Interviewer: The target is a cytochrome b5 heme-binding domain-containing protein from Alexandrium monilatum, and the sequence may be one domain of it.
Target sequence: MSWAPTGESLAARAMRAQASGRFTCETLGEFNGDFCPPYVGVCGLVYDVGDSANFDKEDDSVGHGYGALWAGKDATFALAKLSLRPEDANRVDWALEDLSGDELAVLGAWAAHFSARYKEVGLLVEYAGWDWEPAREAAKGRAPPLERLVQLQEEQGHAVVPAPAAVAE
The binder is a minibinder of 78 residues.
Starting binder sequence: MTKLLRDFMKGVDEKEIDDEFIFKAIFALMVNYNVPVEDYMDIPTLLSKEAKKLVKENPGISPKEVVDEAERRLKKLL

This is the structural model for those sequences.
Amino acid sequence: MSWAPTGESLAARAMRAQASGRFTCETLGEFNGDFCPPYVGVCGLVYDVGDSANFDKEDDSVGHGYGALWAGKDATFALAKLSLRPEDANRVDWALEDLSGDELAVLGAWAAHFSARYKEVGLLVEYAGWDWEPAREAAKGRAPPLERLVQLQEEQGHAVVPAPAAVAE
Amino acid sequence: MTKLLRDFMKGVDEKEIDDEFIFKAIFALMVNYNVPVEDYMDIPTLLSKEAKKLVKENPGISPKEVVDEAERRLKKLL
């Protein structure tokens, strides 16, 4: 295998990835928040997470340092495992069959969060052909229609956050 | 109680209280209480900061006590 498309910079390839909506882990890495809004890969999709302080690489006091861990990277495996280990970011050498039923449900819940919260800007080509339906199916009891579950749990005395928007900090 | 939280709590007092413990505990609690998916990042960010402070201020606190306090605080937000 050869060769490379010599002469074209990584920055130029990243711009083309952004324009086409087709990213690799390498070109995704250019969208790490340094000079641009950060992007994060989840379940084969790429999201613009730039409106969230949770992904600010310079603010390590927010949560568990999500920006330092995942800005410009695929977080799919790390999210499925609830892992904060740096080596689990950009980990694409695995298969859905490697996840337990609980891990599939966790991943599906994260996928639902990203889809609900952030703008999708493309696809991560390392996951081309993957079928994420097992994760979506595993998470169904924990995701929409959450509003009905909130009502039921309030009647049973369980407290839940209402479905409408997050409160300002 | 969901299976995720039940499984996490098995042998919980034998676990090390590190950042990953706190992250997993809060996520299991959020799933158990059907936290809206829109809040999956902001609520755990707040509760993780509070849990880290609790552990720092209470050196003898057990893993179970950390989870119990996180649960109490989650319920107040809901």
């Amino acid at each position: 295998m050869s060769w490379a498309p010599t002469g074209e910079s990584l920055a130029a390839r990243a711009m083309r990835a952004q324009a086409s909506g087709r990213f690799t882990c390498e070109t995704l890495g250019e969208f790490n928040g340094d000079f641009c809004p950060p992007y994060v890969g989840v379940c084969g999709l790429v999201y613009d997470v730039g409106d969230s302080a949770n992904f600010d690489k310079e603010d390590d006091s927010v949560g568990h340092g999500y920006g330092a861990l995942w800005a410009g990277k695929d977080a799919t495996f790390a999210l499925a495992k609830l892992s904060l280990r740096p080596e689990d970011a950009n980990r694409v050498d695995w298969a859905l069959e490697d996840l337990s039923g609980d891990e599939l449900a966790v991943l599906g819940a994260w996928a639902a969060h990203f889809s609900a919260r952030y703008k999708e800007v493309g696809l991560l080509v390392e996951y081309a052909g993957w079928d994420w339906e097992p994760a979506r199916e595993a998470a169904k009891g924990r995701a929409p229609p959450l509003e009905r579950l909130v009502q039921l749990q309030e009647e049973q005395g369980h407290a839940v956050v209402p479905a409408p928007a997050a409160v300002a900090e | 109680m969901t299976k995720l939280l039940r499984d996490f709590m098995k042998g919980v007092d034998e676990k090390e209280i590190d950042d990953e413990f706190i992250f997993k505990a809060i996520f299991a609690l959020m799933v158990n209480y059907n936290v809206p998916v829109e809040d999956y990042m902001d609520i755990p960010t707040l509760l993780s900061k509070e849990a880290k402070k609790l552990v720092k201020e209470n050196p003898g606190i057990s893993p179970k006590e950390v989870v119990d306090e996180a649960e109490r605080r989650l319920k107040k937000l809901l």
All structures and all verdicts on binding here are computed; none is measured. The first mutant carries Val31→Glu, on the binder's helix 2. How does it fare?

Designer: It far outperforms the starting design in silico, so Glu31 is carried forward into the baseline. Val31 rests against the target's Arg142. Glu31 keeps that contact and adds a salt bridge to the same arginine. A polar side chain probably suits this charged neighbor better than a greasy one does. Elsewhere, the binder's Met41 also picks up a contact with the target's Phe114.

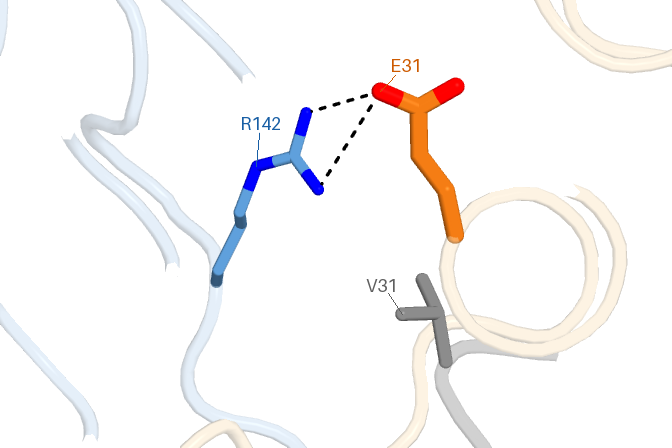
Val31→Glu in close-up beside the target's Arg142, with the old side chain in gray, the new one in orange and the target in blue. Only one of the repeated predictions is pictured each time, with dashes for its possible hydrogen bonds; the text goes by what most predictions agree on, which may be fewer bonds.

Interviewer: Next comes Val37→Tyr, on helix 3 of the binder. What happens?

Designer: This mutant underperforms by a wide margin in silico, and the baseline stays as it is. Val37 sits against the target's Ala109, Ala112, His113 and Arg142, and its backbone hydrogen-bonds to His113. With Tyr37, the model no longer settles on a trustworthy placement, so there are no new contacts to read. The likely problem is size: tyrosine is much bulkier than valine, and this spot looks closely filled.

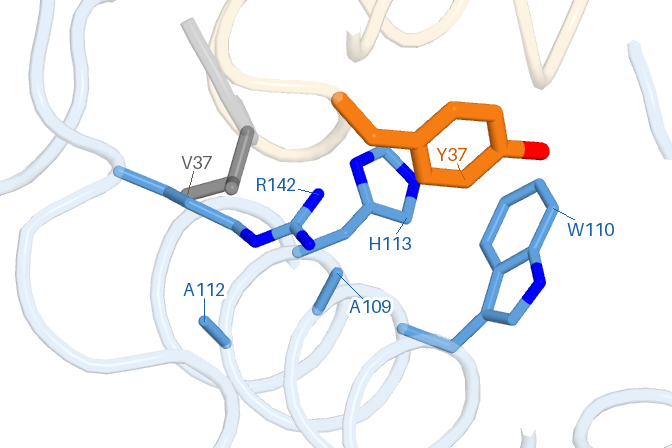
Val37→Tyr, with the mutant laid onto the earlier design's pose, near the target's Ala109, Trp110, Ala112, His113 and Arg142.

Interviewer: Back at position 31 on helix 2, the substitution is Glu31→Pro. Does it change the prediction?

Designer: Yes, it underperforms the baseline in silico, plainly though not drastically. Glu31 both touches the target's Arg142 and forms a salt bridge with it; Pro31 keeps only the touch. Other contacts shift too. The binder's Glu20 loses its hydrogen bond to the backbone of Leu84, while Lys24 gains one to the backbone of Lys81. A plausible reason is that proline fits poorly within a helix. Glu31 stays.

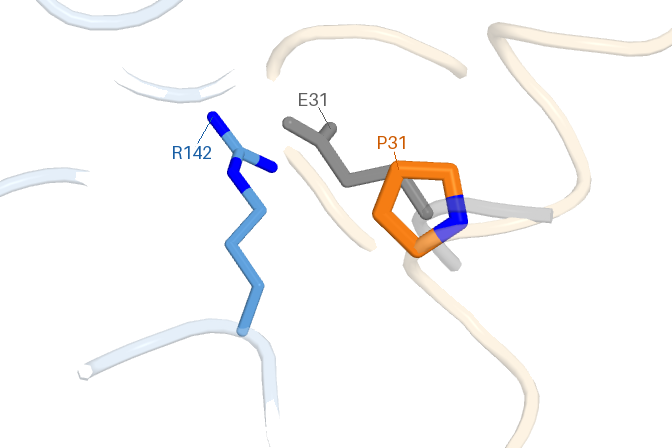
Glu31→Pro beside the target's Arg142, with the old binder laid onto the new pose.

Interviewer: Now three substitutions together: Asp19→Ser on helix 2, Tyr40→His on helix 3, and Leu78→Val at the binder's C-terminal end. What is the verdict?

Designer: The mutant falls far below the baseline in silico, and none of the three is kept. Tyr40 has the most to lose: it lies against the target's Ala109, Trp110 and His113 and hydrogen-bonds to Arg142. Asp19 makes only slight contact with His64 and Leu84, and the backbone of Leu78 hydrogen-bonds to Arg148. The mutant's pose is too uncertain to show what replaces these contacts. Swapping tyrosine for the smaller, more polar histidine may weaken the greasy contact, but the trial cannot separate the three effects.

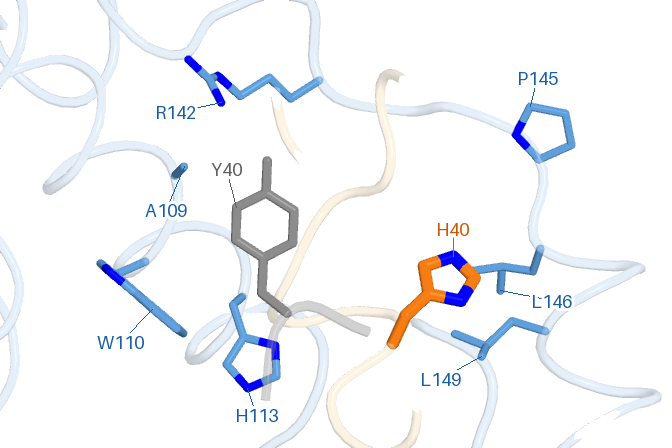
Tyr40→His, laid onto the earlier design's pose, near the target's Ala109, Trp110, His113, Arg142, Pro145, Leu146 and Leu149.

Interviewer: The next mutant pairs Glu20→Leu with Phe27→Ile, both on helix 2. How does the pair do?

Designer: Far worse than the baseline in silico, so both are dropped. The side chain of Glu20 hydrogen-bonds to the backbone of the target's Leu84, and Phe27 nestles among Leu82, Val106 and Trp110. No reliable pose emerges for the mutant. Leucine cannot make a side-chain hydrogen bond and isoleucine has no aromatic ring, so either loss may contribute; the pair does not reveal which matters more.

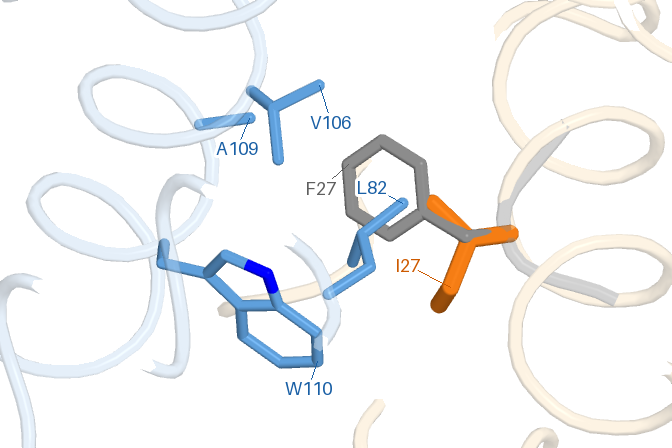
Phe27→Ile, laid onto the earlier design's pose, near the target's Leu82, Val106, Ala109 and Trp110.

Interviewer: Leu77→Met is on helix 4, near the binder's C-terminus. What does it do?

Designer: Very little: the mutant matches the baseline in silico, and the baseline keeps Leu77. That leucine touches the target's Leu152, whereas Met77 has no lasting contact with the target. Both side chains are greasy, and this peripheral contact appears dispensable.

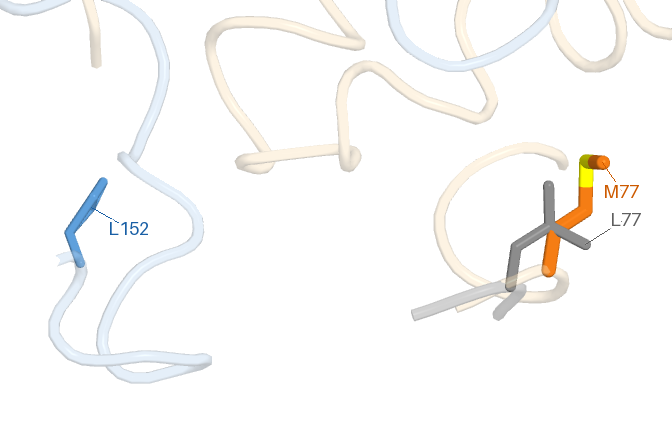
Leu77→Met near the target's Leu152.

Interviewer: Another triple: Glu16→Pro in a loop, with Thr45→Val and Ser48→Gly on helix 3. Where does it land?

Designer: It outperforms the baseline in silico, a plain gain, and all three substitutions are carried forward. Only position 45 changes its own contacts. Thr45 hydrogen-bonds to the target's Asn54, while Val45 gives that up and lies against Asn54 and Tyr66. Positions 16 and 48 have no lasting target contact before or after. Phe23 also gains contact with Trp70. A greasier side chain beside Tyr66 may help, but the credit cannot be divided among the three.

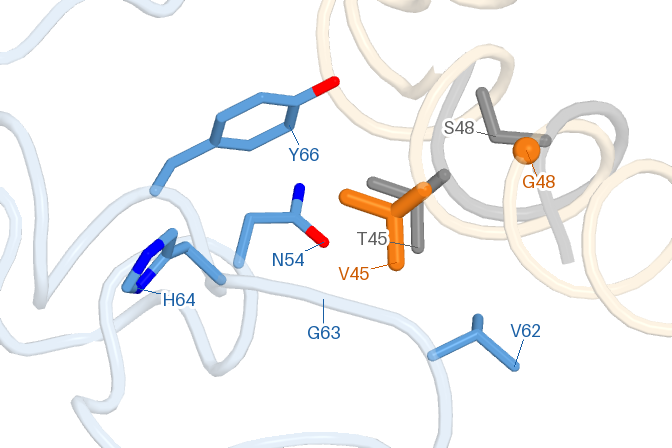
Thr45→Val and Ser48→Gly near the target's Asn54, Val62, Gly63, His64 and Tyr66.

Interviewer: From that new baseline, the mutant combines Lys3→Met on helix 1 with Lys24→Tyr and Phe27→Leu on helix 2. What is the outcome?

Designer: In silico it underperforms badly, and the baseline is unchanged. Lys3 forms a salt bridge with the target's Asp102, Lys24 lies along Leu82, and Phe27 fills the space by Leu82, Val106 and Trp110. The model offers no dependable pose for the mutant. Methionine cannot pair with an aspartate's charge, which may be part of the cost, though the other two substitutions could be equally to blame.

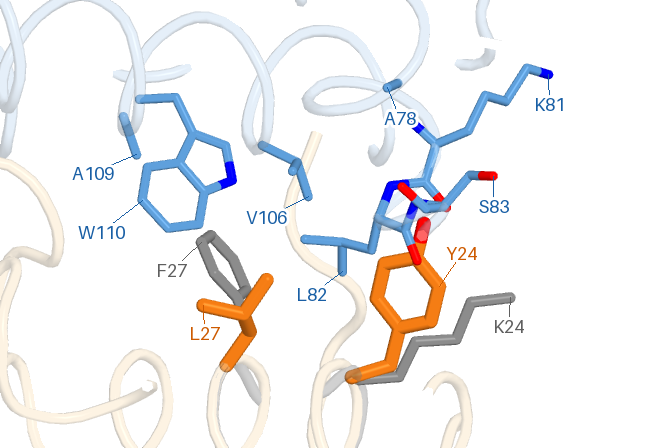
Lys24→Tyr and Phe27→Leu, laid onto the earlier design's pose, near the target's Ala78, Lys81, Leu82, Ser83, Val106, Ala109 and Trp110.

Interviewer: Next, Leu4→Met on helix 1 together with Pro44→Gln on helix 3. Better or worse?

Designer: Better: the mutant outperforms the baseline in silico by a plain margin, and both substitutions are carried forward. Leu4 only grazes the target's Val106; Met4 grazes Val106 and Arg142. Pro44 lightly meets Tyr66, whereas Gln44 lies against Trp110. The binder's Lys56 gains a hydrogen bond to Ser61, while Tyr40 loses its contact with Ala109. Glutamine's longer, flexible side chain may explain the new reach to Trp110, but the two substitutions are not tested apart.

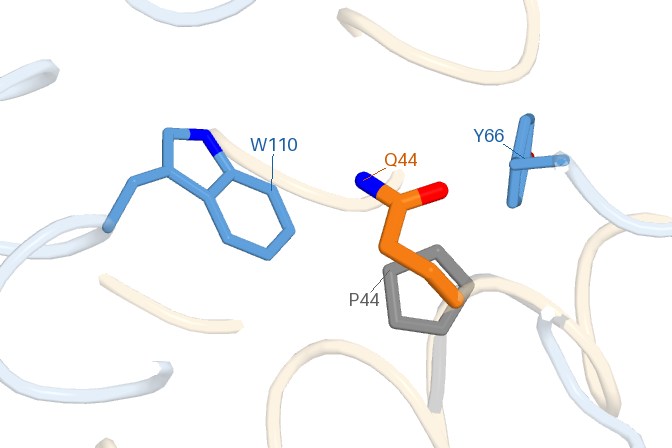
Pro44→Gln near the target's Tyr66 and Trp110, with the old binder laid onto the new pose.

Interviewer: Three more together: Phe23→Met on helix 2, then Met41→Tyr and Asp42→Val on helix 3. How do they fare?

Designer: Far below the baseline in silico, and all three are discarded. Phe23 lies among the target's Tyr66, Trp70, Leu82, Leu84 and Trp110. Met41 reaches Asn54, Phe55, Tyr66, Trp110 and His113. Asp42 hydrogen-bonds to Asn54 and forms a salt bridge with Arg117. The mutant's placement cannot be trusted, so its contacts stay unknown. Valine certainly cannot replace aspartate's charge, but that may be only one of several losses.

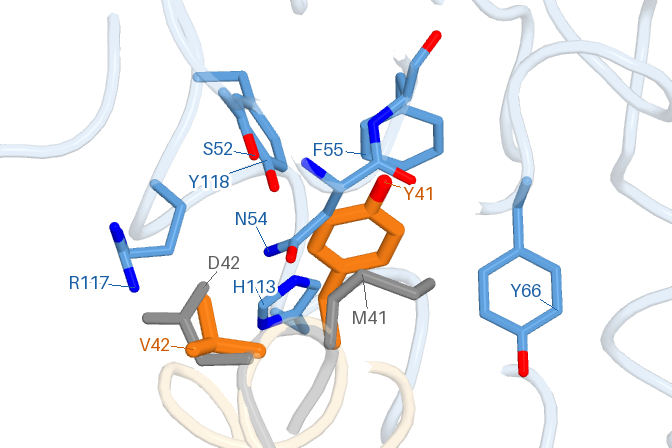
Met41→Tyr and Asp42→Val, laid onto the earlier design's pose, near the target's Ser52, Asn54, Phe55, Tyr66, His113, Arg117 and Tyr118.

Interviewer: Met41→Ser now appears alone. What does that show?

Designer: On its own, it underperforms the baseline by a wide margin in silico, so Met41 stays. Met41 touches Asn54, Phe55, Tyr66, Trp110 and His113 on the target. Ser41 instead hydrogen-bonds to Asn54, His113 and Tyr118. Three hydrogen bonds do not make up the difference, probably because serine is too small and polar to fill a largely aromatic pocket.

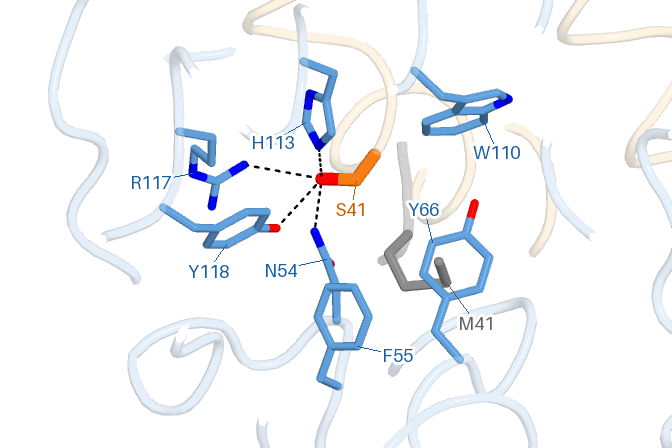
Met41→Ser near the target's Asn54, Phe55, Tyr66, Trp110, His113, Arg117 and Tyr118.

Interviewer: And Asp39→Glu, also on helix 3?

Designer: The mutant is level with the baseline in silico, and Asp39 is retained. Both side chains make only marginal contact with the target's His113, although Val37 gains a contact with that histidine. The charge is the same and little touches the target here, which fits the flat result.

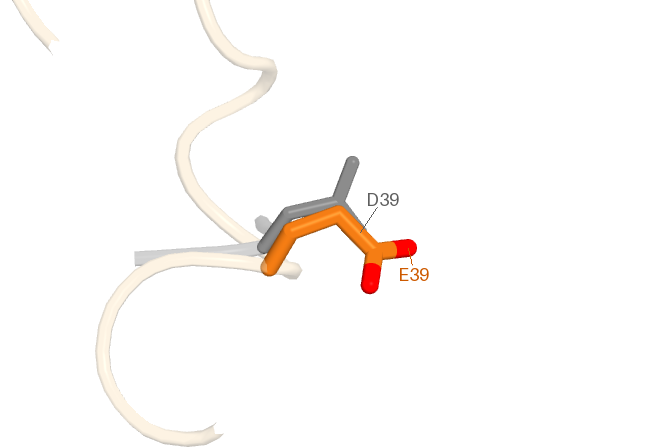
Asp39→Glu on the binder, where no target residue is close enough to be drawn.

Interviewer: Position 31 on helix 2 returns with Glu31→Ser. Does the prediction move?

Designer: Hardly: this mutant performs on a par with the baseline in silico, and Glu31 remains. Glu31's salt bridge with the target's Arg142 disappears, and Ser31 only skims that arginine. Gln44 also trades Trp110 for Tyr66, and Lys56 loses its hydrogen bond to Ser61. Serine is still polar, which may be enough at this position; the salt bridge does not look essential in this background.

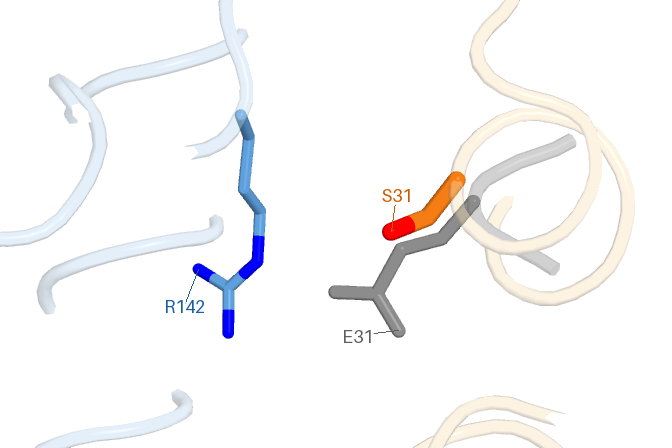
Glu31→Ser near the target's Arg142.

Interviewer: What about Glu31→Asp at the same position?

Designer: Again there is no real difference from the baseline in silico, and Glu31 is kept. Asp31 preserves the salt bridge with Arg142 but loses the broader contact. Val37 gains His113, and Tyr40 gains Ala109. Aspartate carries the same charge on a shorter side chain, so a similar result is unsurprising.

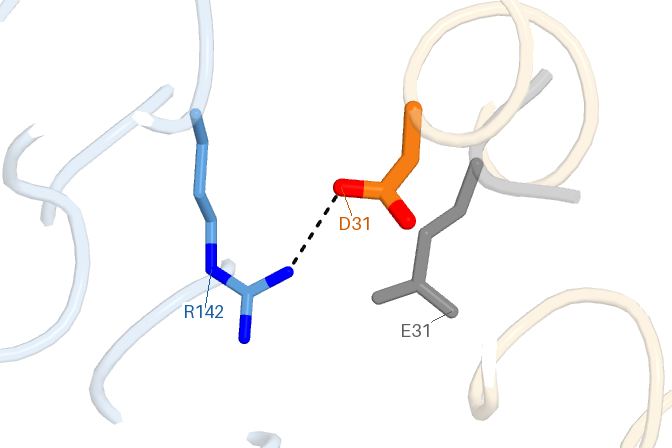
Glu31→Asp near the target's Arg142.

Interviewer: The next mutant joins Asp19→Val and Phe23→Met on helix 2 with Asp42→His on helix 3. What is its fate?

Designer: It trails the baseline by a long way in silico, and nothing is carried forward. Asp19 merely brushes the target's Leu84. Phe23 sits among Tyr66, Trp70, Leu82, Leu84 and Trp110, while Asp42 holds Asn54 by a hydrogen bond and Arg117 by a salt bridge. No pose is reliable enough to compare. Losing Phe23's aromatic ring is a plausible contributor, but the trial does not isolate it.

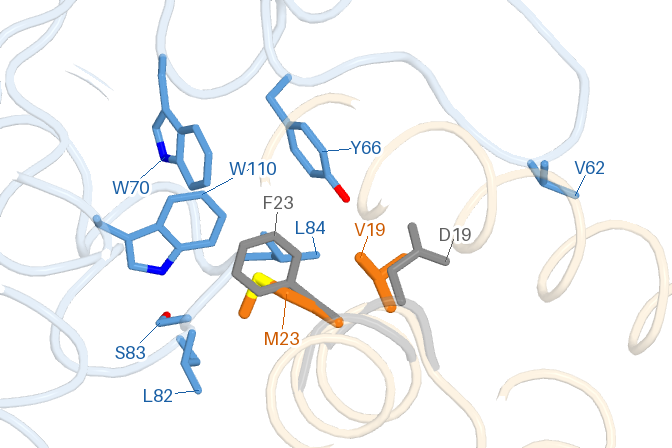
Asp19→Val and Phe23→Met, laid onto the earlier design's pose, near the target's Val62, Tyr66, Trp70, Leu82, Ser83, Leu84 and Trp110.

Interviewer: Then Lys3→His on helix 1 with Glu20→Lys on helix 2. How does that mutant do?

Designer: It greatly underperforms in silico, leaving the baseline intact. Lys3 pairs with the target's Asp102 through a salt bridge. Glu20 rests on Ser83 and hydrogen-bonds to the backbone of Leu84. The mutant has no pose worth interpreting. Glu20→Lys reverses a charge, which may disturb that edge, but the two substitutions share the result.

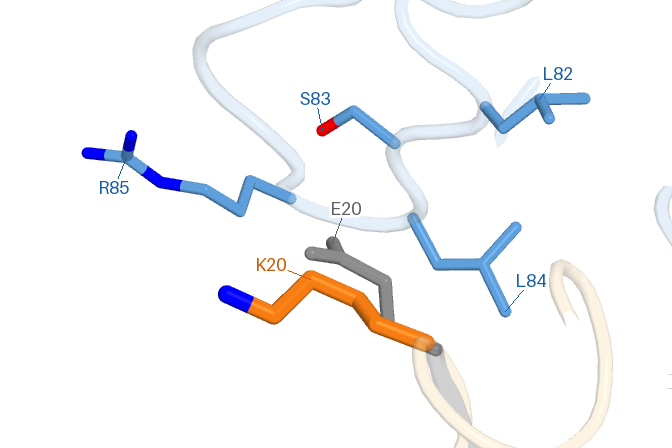
Glu20→Lys, laid onto the earlier design's pose, near the target's Leu82, Ser83, Leu84 and Arg85.

Interviewer: Which design stands as the best overall?

Designer: The baseline carrying Leu4→Met, Glu16→Pro, Val31→Glu, Pro44→Gln, Thr45→Val and Ser48→Gly. It far outperforms the starting design in silico, with a confidently predicted interface.
Best binder sequence: MTKMLRDFMKGVDEKPIDDEFIFKAIFALMENYNVPVEDYMDIQVLLGKEAKKLVKENPGISPKEVVDEAERRLKKLL

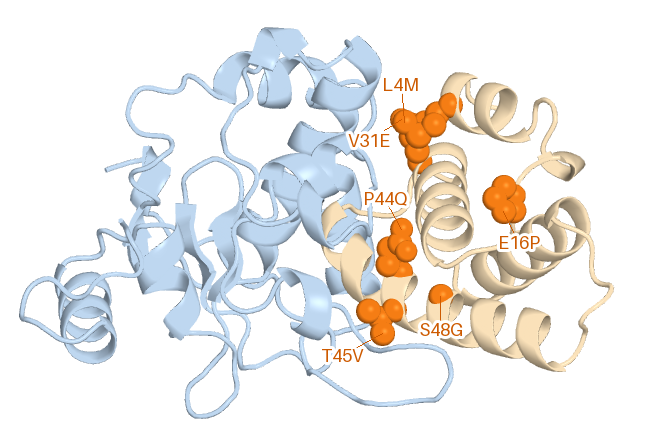
The whole complex, with the target in pale blue, the binder in pale orange and the side chains that differ from the start as orange spheres.

Interviewer: So what does this target want from a binder?

Designer: The predictions favor a greasy, partly aromatic center. Phe23 and Phe27 cover the target's Tyr66, Trp70, Leu82, Leu84, Val106 and Trp110, and Met41 fills the neighboring pocket. The case for Met41 is clearest, since serine alone is far worse there. Replacing either phenylalanine with a non-aromatic side chain fails each time, but always alongside other substitutions. Val37 should stay small, as tyrosine fails on its own. Val45 by Tyr66 and Gln44 by Trp110 look favorable, though both arrive in combinations.

Around that center, the predictions favor matched polar partners: Lys3 for Asp102, Glu20 for the backbone of Leu84, and Asp42 for Asn54 and Arg117. Changes at all three accompany large losses, yet none is tested alone. Facing Arg142, position 31 accepts glutamate, aspartate or serine about equally, while valine and proline do worse in the backgrounds tried. Positions 39 and 77 tolerate the similar side chains tested.

What to avoid, then, is bulk at 37, a small polar side chain at 41 and proline at 31. It also seems prudent not to strip the rings from 23 and 27 or the charges from 3, 20 and 42. One open question is the binder's Asp7, which sits near the target's Asp102 with the same negative charge; no mutant tests it.